# A minibinder for a DUF1540 domain-containing protein

The target is a DUF1540 domain-containing protein from unclassified Candidatus Omnitrophota.

Target sequence: MDMKMPAVNQCNADQCAYNSDNQCHAIAITIGDENNPLCDTAFKYSTKGGVPELAGSVGACKVTSCKLNKSLECSSGGIEVKMHSNNPACNTFQTK

Starting binder: MLDLLEKRLLKFAKKVGSPELEKFVKEVFKQLKKEGRPYDESEYKLHNFNQIPDAKDDEGLKRFEITLWRKKDGPLKLVAEVDSDGDVDIEEVN

The predicted pose of the binder on its target:
């Protein structure tokens, strides 16, 4: 039985410690600041982290108002993260 | 089952070729077993699992985080430092 972890196909939060070349290199991220579809894992930092050989995946999504959210997992085939105002957010979010 | 989650995370670490990440994963699950709980995969959901940026003045010291959401007890966040000898200094963060 596999845990469902869709890929983060693109992320333009280029100041995030895990972002390199518009790709997320965290291993597993969390989407949701309470019920807002913000990337909860992102943080701005001058030194990069992550694992450059991996593309990041969504571990959990706390946004229960998203129709793709099934038991705190994302059922999409992949997500895109984009800056909204000053915060990286799941741009794949769809309201019920 | 925790064994399945551990195996999946070790597979990621081996794919990367990071012995420090492998040691981190093993120490996480050693600590979970120390808590004496019967575990299955439905009790835990992976929230975060990342290599944190290195401290600027110690590139030999790797840092990692994992957050597991426990169905009954909420988030369990563990942070670790792994040195070049493979010694793991892991702590639970509230």

Every structure here, and every gain, loss or tie, is a computational estimate rather than a measurement.

## The first helix and first strand

Trial 1 puts F12L into the starting binder, and the model expects improved binding. Phe12, in the first helix, only grazes the target's Met5, Ile27 and Leu54, and leucine keeps just a light touch on Ile27. The contacts don't explain the gain, though a smaller, flexible hydrophobe may fit more easily. This becomes the template, the best design so far, on which the next mutation is made.

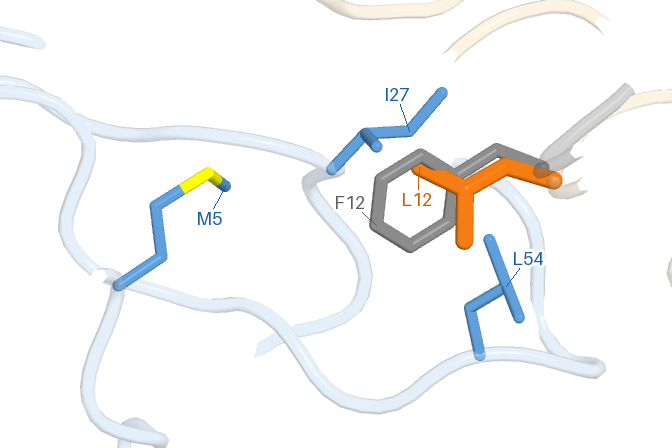
F12L beside target Met5, Ile27 and Leu54, with the old side chain gray, the new one orange and target residues blue. Only one of the repeated predictions is pictured each time, with dashes for its possible hydrogen bonds; some don't hold up in repeat predictions, and the text doesn't count them.

In trial 2, H47S/N48S/F49I in the first strand is predicted to benefit binding. Ser47 keeps histidine's backbone hydrogen bond to target Thr30, adds another to that residue, and pairs with the backbone of target Ala60 where histidine leaned on Ala60 and Lys62. Ser48 trades asparagine's hydrogen bonds to target Thr30 and Thr41 for contact with Ile29. Ile49 stays paired with target Ala28 but lets go of Ile27, against which the binder's Leu12 now settles. Smaller side chains may let the backbones meet more comfortably, but no single mutation can take the credit. All three enter the template.

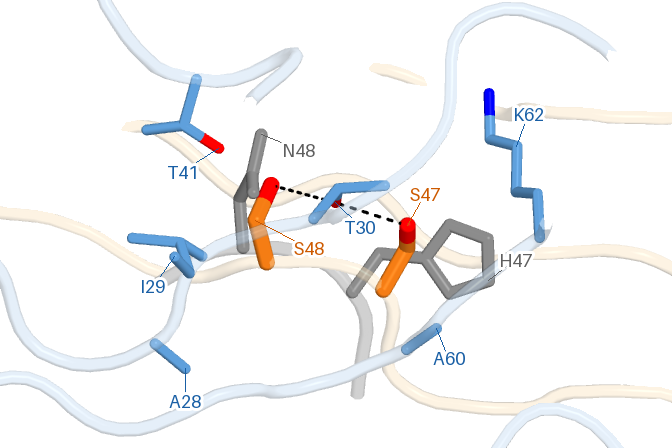
H47S and N48S with target Ala28, Ile29, Thr30, Thr41, Ala60 and Lys62.

Were the binder to take on R8A, as in trial 3, predicted binding would hardly change. Arg8, in the first helix, hydrogen-bonds to the backbone of target Met1 and lies against Met1 and Met3. Alanine retains only the Met3 contact, while the binder's Leu5 picks up Met1. The hydrogen bond seems dispensable, and the template stays as it is.

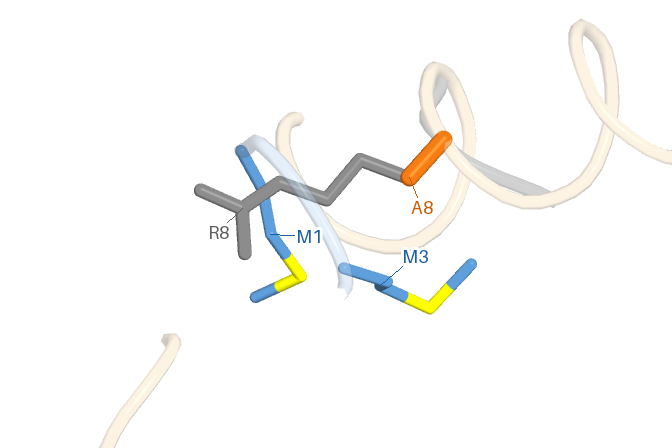
R8A next to target Met1 and Met3.

## The loop after the first strand

With M1S/I52P in trial 4, the modelled interface is plausibly more stable. The binder's first residue makes no lasting contact in either form. In the loop, Ile52 brushes target Tyr18 and Gly49, and proline adds only a faint touch on Phe43. Some contacts even disappear, including the salt bridge from binder Lys45 to target Glu73, so the gain has no evident source at the interface. Both mutations are carried forward.

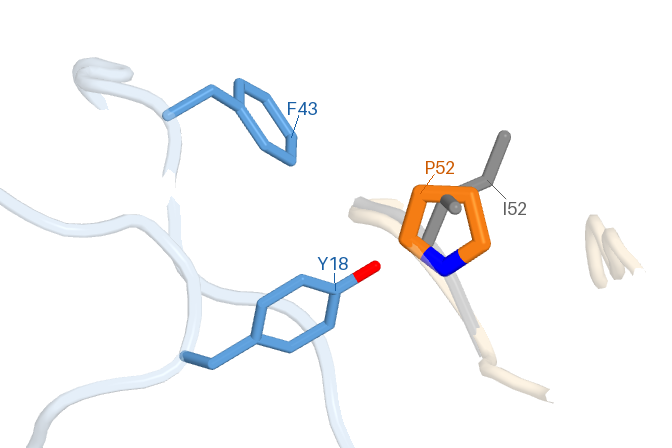
I52P near target Tyr18 and Phe43.

In trial 5, P53L makes the binder far inferior to the template in predicted binding. Pro53 nestles among target Ala17, Phe43, Tyr45, Thr47, Lys48 and Gly49, and with leucine there the model cannot place the binder reliably. Proline's compact ring sits well against aromatic side chains and also restrains the backbone. Leucine is hydrophobic too, so shape or rigidity is probably what goes missing.

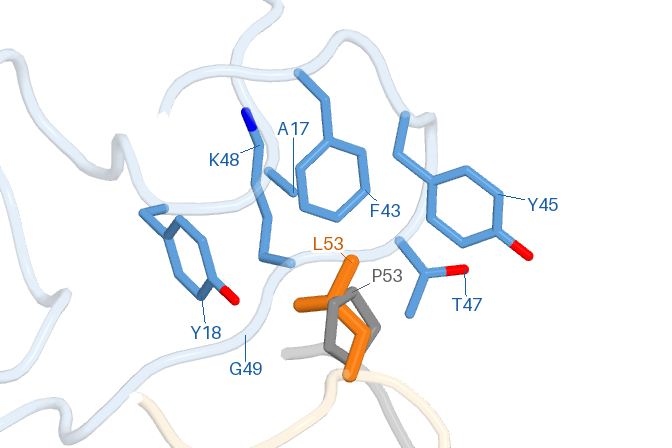
P53L among target Ala17, Tyr18, Phe43, Tyr45, Thr47, Lys48 and Gly49.

For P53Q, trial 6, predicted binding moves downward, though less steeply. Glutamine holds on to target Tyr45 and hydrogen-bonds to Thr47, but loses the rest of proline's pocket. A polar contact apparently cannot repay that loss of fit, and Pro53 stays.

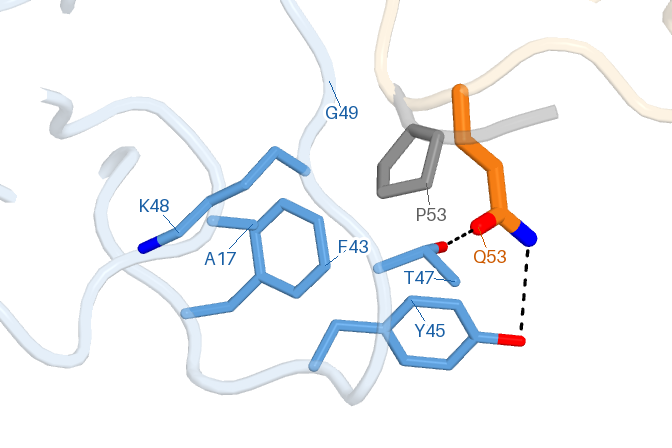
P53Q with target Ala17, Phe43, Tyr45, Thr47, Lys48 and Gly49.

Given S48N/Q51M/P53Q in trial 7, the model expects greatly diminished binding. In the template, Ser48 rests on target Ile29, Gln51 pairs with the backbone of target Gly50, and Pro53 fills its pocket. The mutant has no dependable docked arrangement to compare. Since P53Q alone costs less, the other mutations probably add to the damage, but their shares cannot be separated.

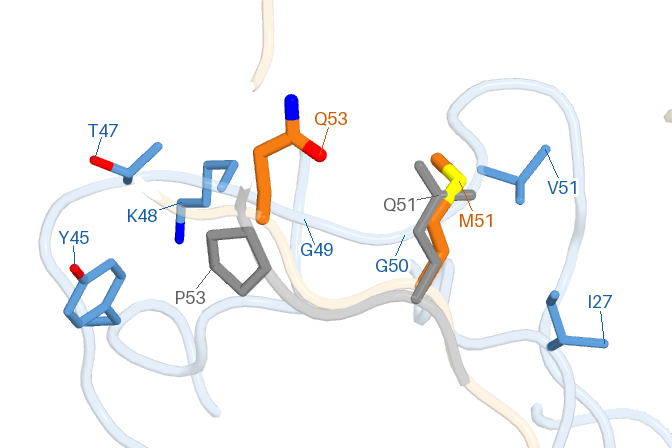
P53Q and Q51M near target Ile27, Tyr45, Thr47, Gly50 and Val51.

Applied alone in trial 8, Q51Y is predicted to be highly detrimental. Tyrosine preserves glutamine's backbone hydrogen bond to target Gly50 and adds packing there. Elsewhere, binder Lys45 regains its salt bridge to target Glu73, and binder Ile49 reaches target Ile27. These contacts do not account for the loss, although a bulky ring might strain the loop. The template keeps Gln51.

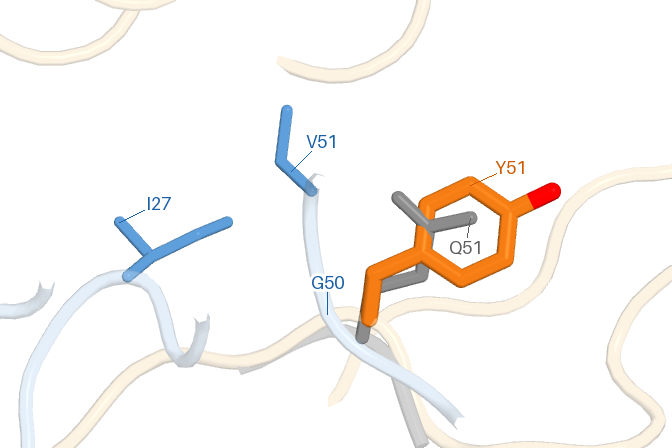
Q51Y beside target Ile27, Gly50 and Val51.

## Along the strands and their neighbours

Introducing L46P in trial 9 would bring a large predicted loss of binding. Leu46, in the first strand, lies against target Met3, whereas proline only skims Gly59 and Ala60. Proline also lacks an amide hydrogen and fits poorly in a strand, so it may disturb the adjacent backbone pairing as well as giving up a hydrophobic contact. New contacts from binder Lys45 and Ile49 to target Leu72 and Ile27, respectively, do not rescue it.

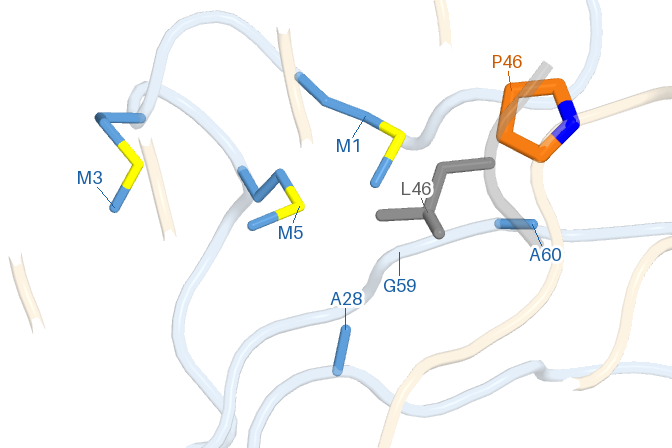
L46P with target Met3, Met5, Ala28, Gly59 and Ala60.

After R8K in trial 10, the predicted interface is about as stable as before. Like alanine, lysine keeps the contact with target Met3 and loses those with Met1. A salt bridge from binder Lys11 to target Asp2 also goes. Both substitutions suggest that little depends on arginine's guanidinium group, and the template is unchanged.

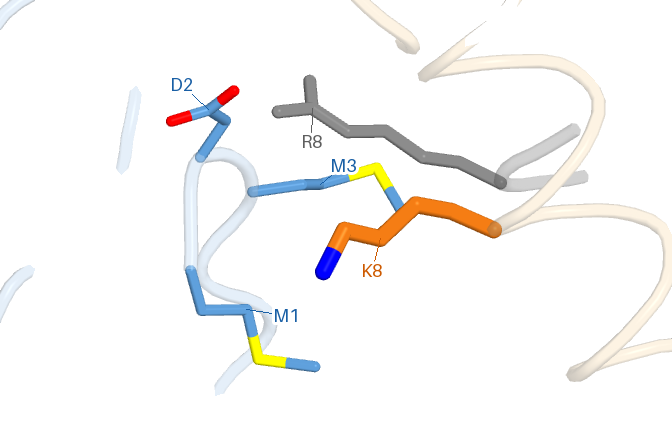
R8K beside target Met1, Asp2 and Met3.

In trial 11, L5N/N50P/Q51H leaves predicted binding far below the template's, and the model finds no convincing placement for the binder. In the template, Leu5 only brushes target Met3, but Asn50, at the end of the first strand, lies against target Tyr18 and hydrogen-bonds to the backbones of Ile27 and Ala28. Gln51 pairs with target Gly50. Proline cannot donate hydrogen bonds as asparagine does, which makes N50P a reasonable suspect, though it is never tried alone.

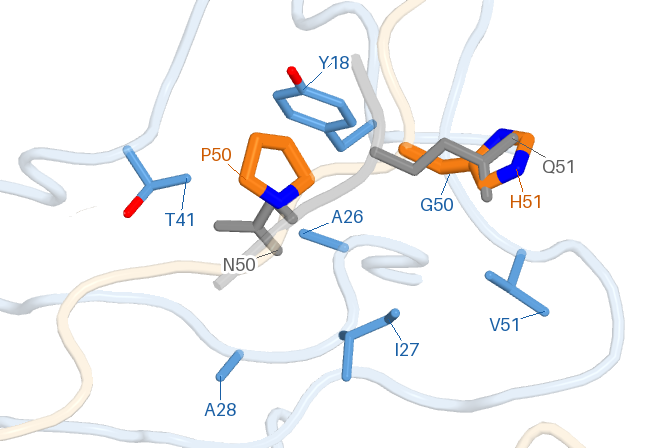
N50P and Q51H near target Tyr18, Ala26, Ile27, Ala28 and Gly50.

For E65A, trial 12, the prediction points neither up nor down. Glu65, in the second strand, makes only glancing contact with target Tyr18, and alanine makes none that persists. Binder Lys45 swaps a hydrogen bond to the backbone of target Ser71 for contact with Leu72. Position 65 looks peripheral, and the mutation is not kept.

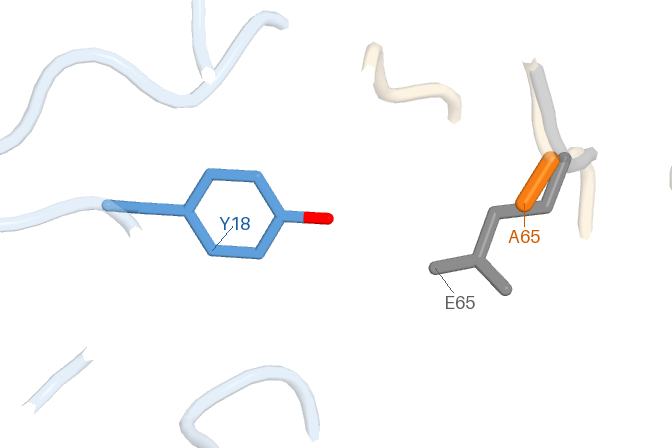
E65A near target Tyr18.

Given P52L in trial 13, the model expects essentially unaltered binding. Leucine grazes target Tyr18 and Gly49 much as proline does, but misses Phe43. Next door, binder Gln51 gains packing against target Gly50, and binder Pro53 slips off target Ala17. Pro52 stays, but the tie argues against proline's rigidity as the reason for the gain in trial 4.

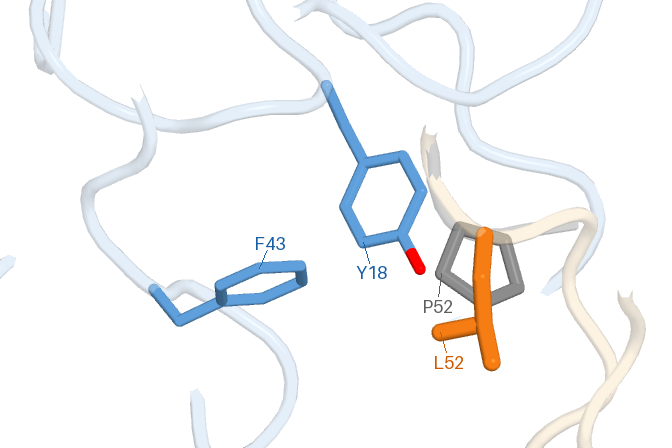
P52L beside target Tyr18 and Phe43.

## The core and its flanks

In trial 14, P75D is predicted to be beneficial. Pro75, in a later loop, has no stable contact with the target, while aspartate forms a salt bridge with target Lys62. Binder Arg8 also replaces Lys11 as the partner of target Asp2, and binder Lys45 meets target Leu72. The likeliest reason for the gain is that a previously idle position now complements a nearby positive charge. Asp75 joins the template.

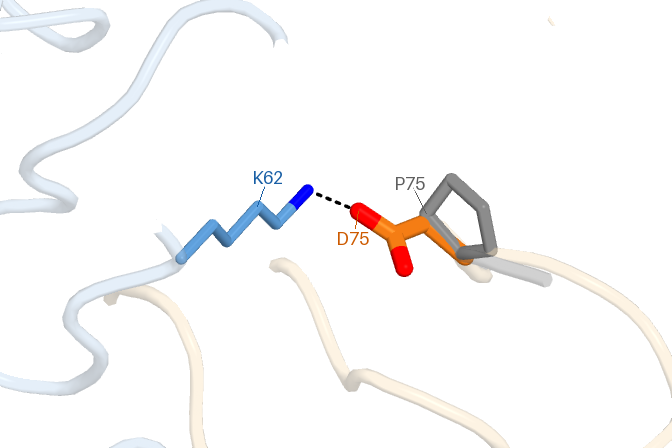
P75D with target Lys62.

Were the binder to adopt V16A/N50V, trial 15, the predicted result would be weaker binding. Val16, in the first helix, covers target Val51 and Leu54, but alanine reaches only Leu54. Val50 keeps the contact with target Tyr18, yet has no amide to replace asparagine's hydrogen bonds to Ile27 and Ala28. Either loss could be responsible, and new contacts from binder Arg8 and Leu46 to target Met5 do not compensate. The pair is dropped.

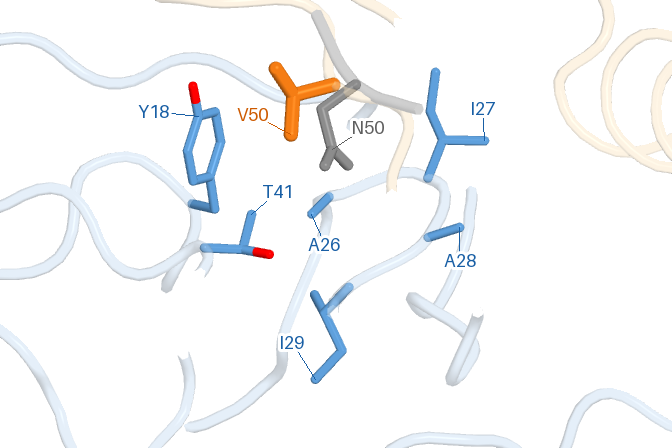
N50V among target Tyr18, Ala26, Ile27, Ala28, Ile29 and Thr41.

With L12S/L46M in trial 16, the modelled interface is much less stable. Leu12 sits firmly against target Ile27, whereas the small, polar serine only skims Ile27 and Met5. Met46 leaves leucine's partner, target Met3, and just brushes Ala60. Both positions give up hydrophobic packing, which plausibly explains the drop without showing which matters more. Binder Ile49 takes up contact with target Ile27, apparently to little avail, and the leucines stay.

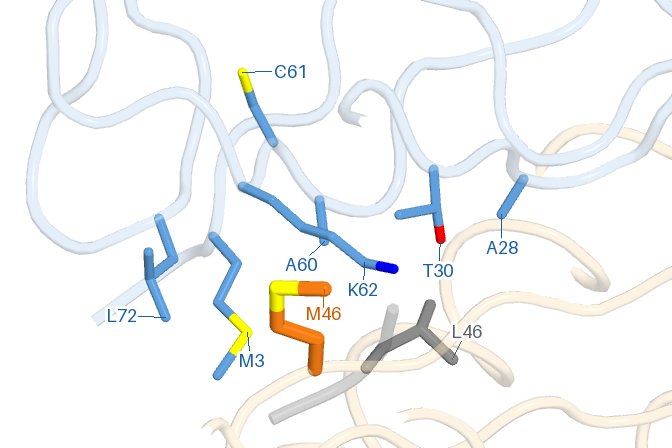
L46M near target Met3, Ala28, Thr30, Ala60, Lys62 and Leu72.

In trial 17, W69I leaves the binder on par with the template in predicted binding. Trp69, in the second strand, rests against target Leu72. Isoleucine does the same and also touches Lys62, while binder Lys45 recovers its salt bridge to target Glu73. A smaller hydrophobe seems sufficient here, but with no gain the template retains tryptophan.

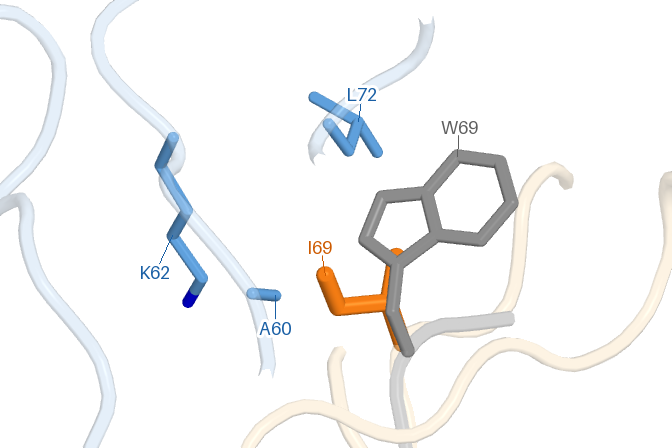
W69I with target Ala60, Lys62 and Leu72.

## What the target asks of a binder

The best design is the template from trial 14, carrying M1S/F12L/H47S/N48S/F49I/I52P/P75D. Its predicted binding is far better than the starting design's, and its interface is modelled with confidence.

Final binder: SLDLLEKRLLKLAKKVGSPELEKFVKEVFKQLKKEGRPYDESEYKLSSINQPPDAKDDEGLKRFEITLWRKKDGDLKLVAEVDSDGDVDIEEVN

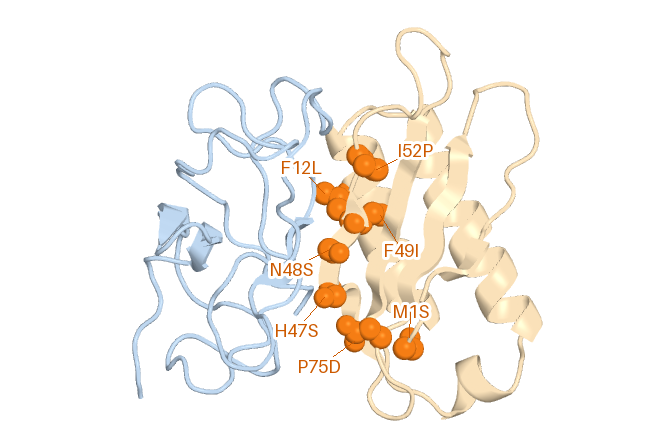
The final complex, with the target pale blue, the binder pale orange and side chains that differ from the start as orange spheres.

The predictions favor a binder strand that hydrogen-bonds along target residues Ile27 to Thr30 and to Ala60. Serines at 47 and 48 with isoleucine at 49 serve well as a set, and Asn50 offers an amide to the target's backbone. In the following loop, the predictions favor Gln51, paired with target Gly50, and above all Pro53, in the pocket lined by target Phe43 and Tyr45.

Aliphatic side chains are favored around this core: Leu12 against target Ile27, Leu46 against target Met3, and probably Val16 against target Val51 and Leu54. At the edge, an acidic residue at 75 complements target Lys62. Binder positions 8, 52, 65 and 69 tolerate the substitutions tried.

The predictions argue against replacing Pro53, putting tyrosine at 51 or introducing proline into the first strand. Mutation pairs that thin the hydrophobic packing or remove Asn50's hydrogen bonds also fare poorly, and extra contacts alone do not guarantee better predicted binding.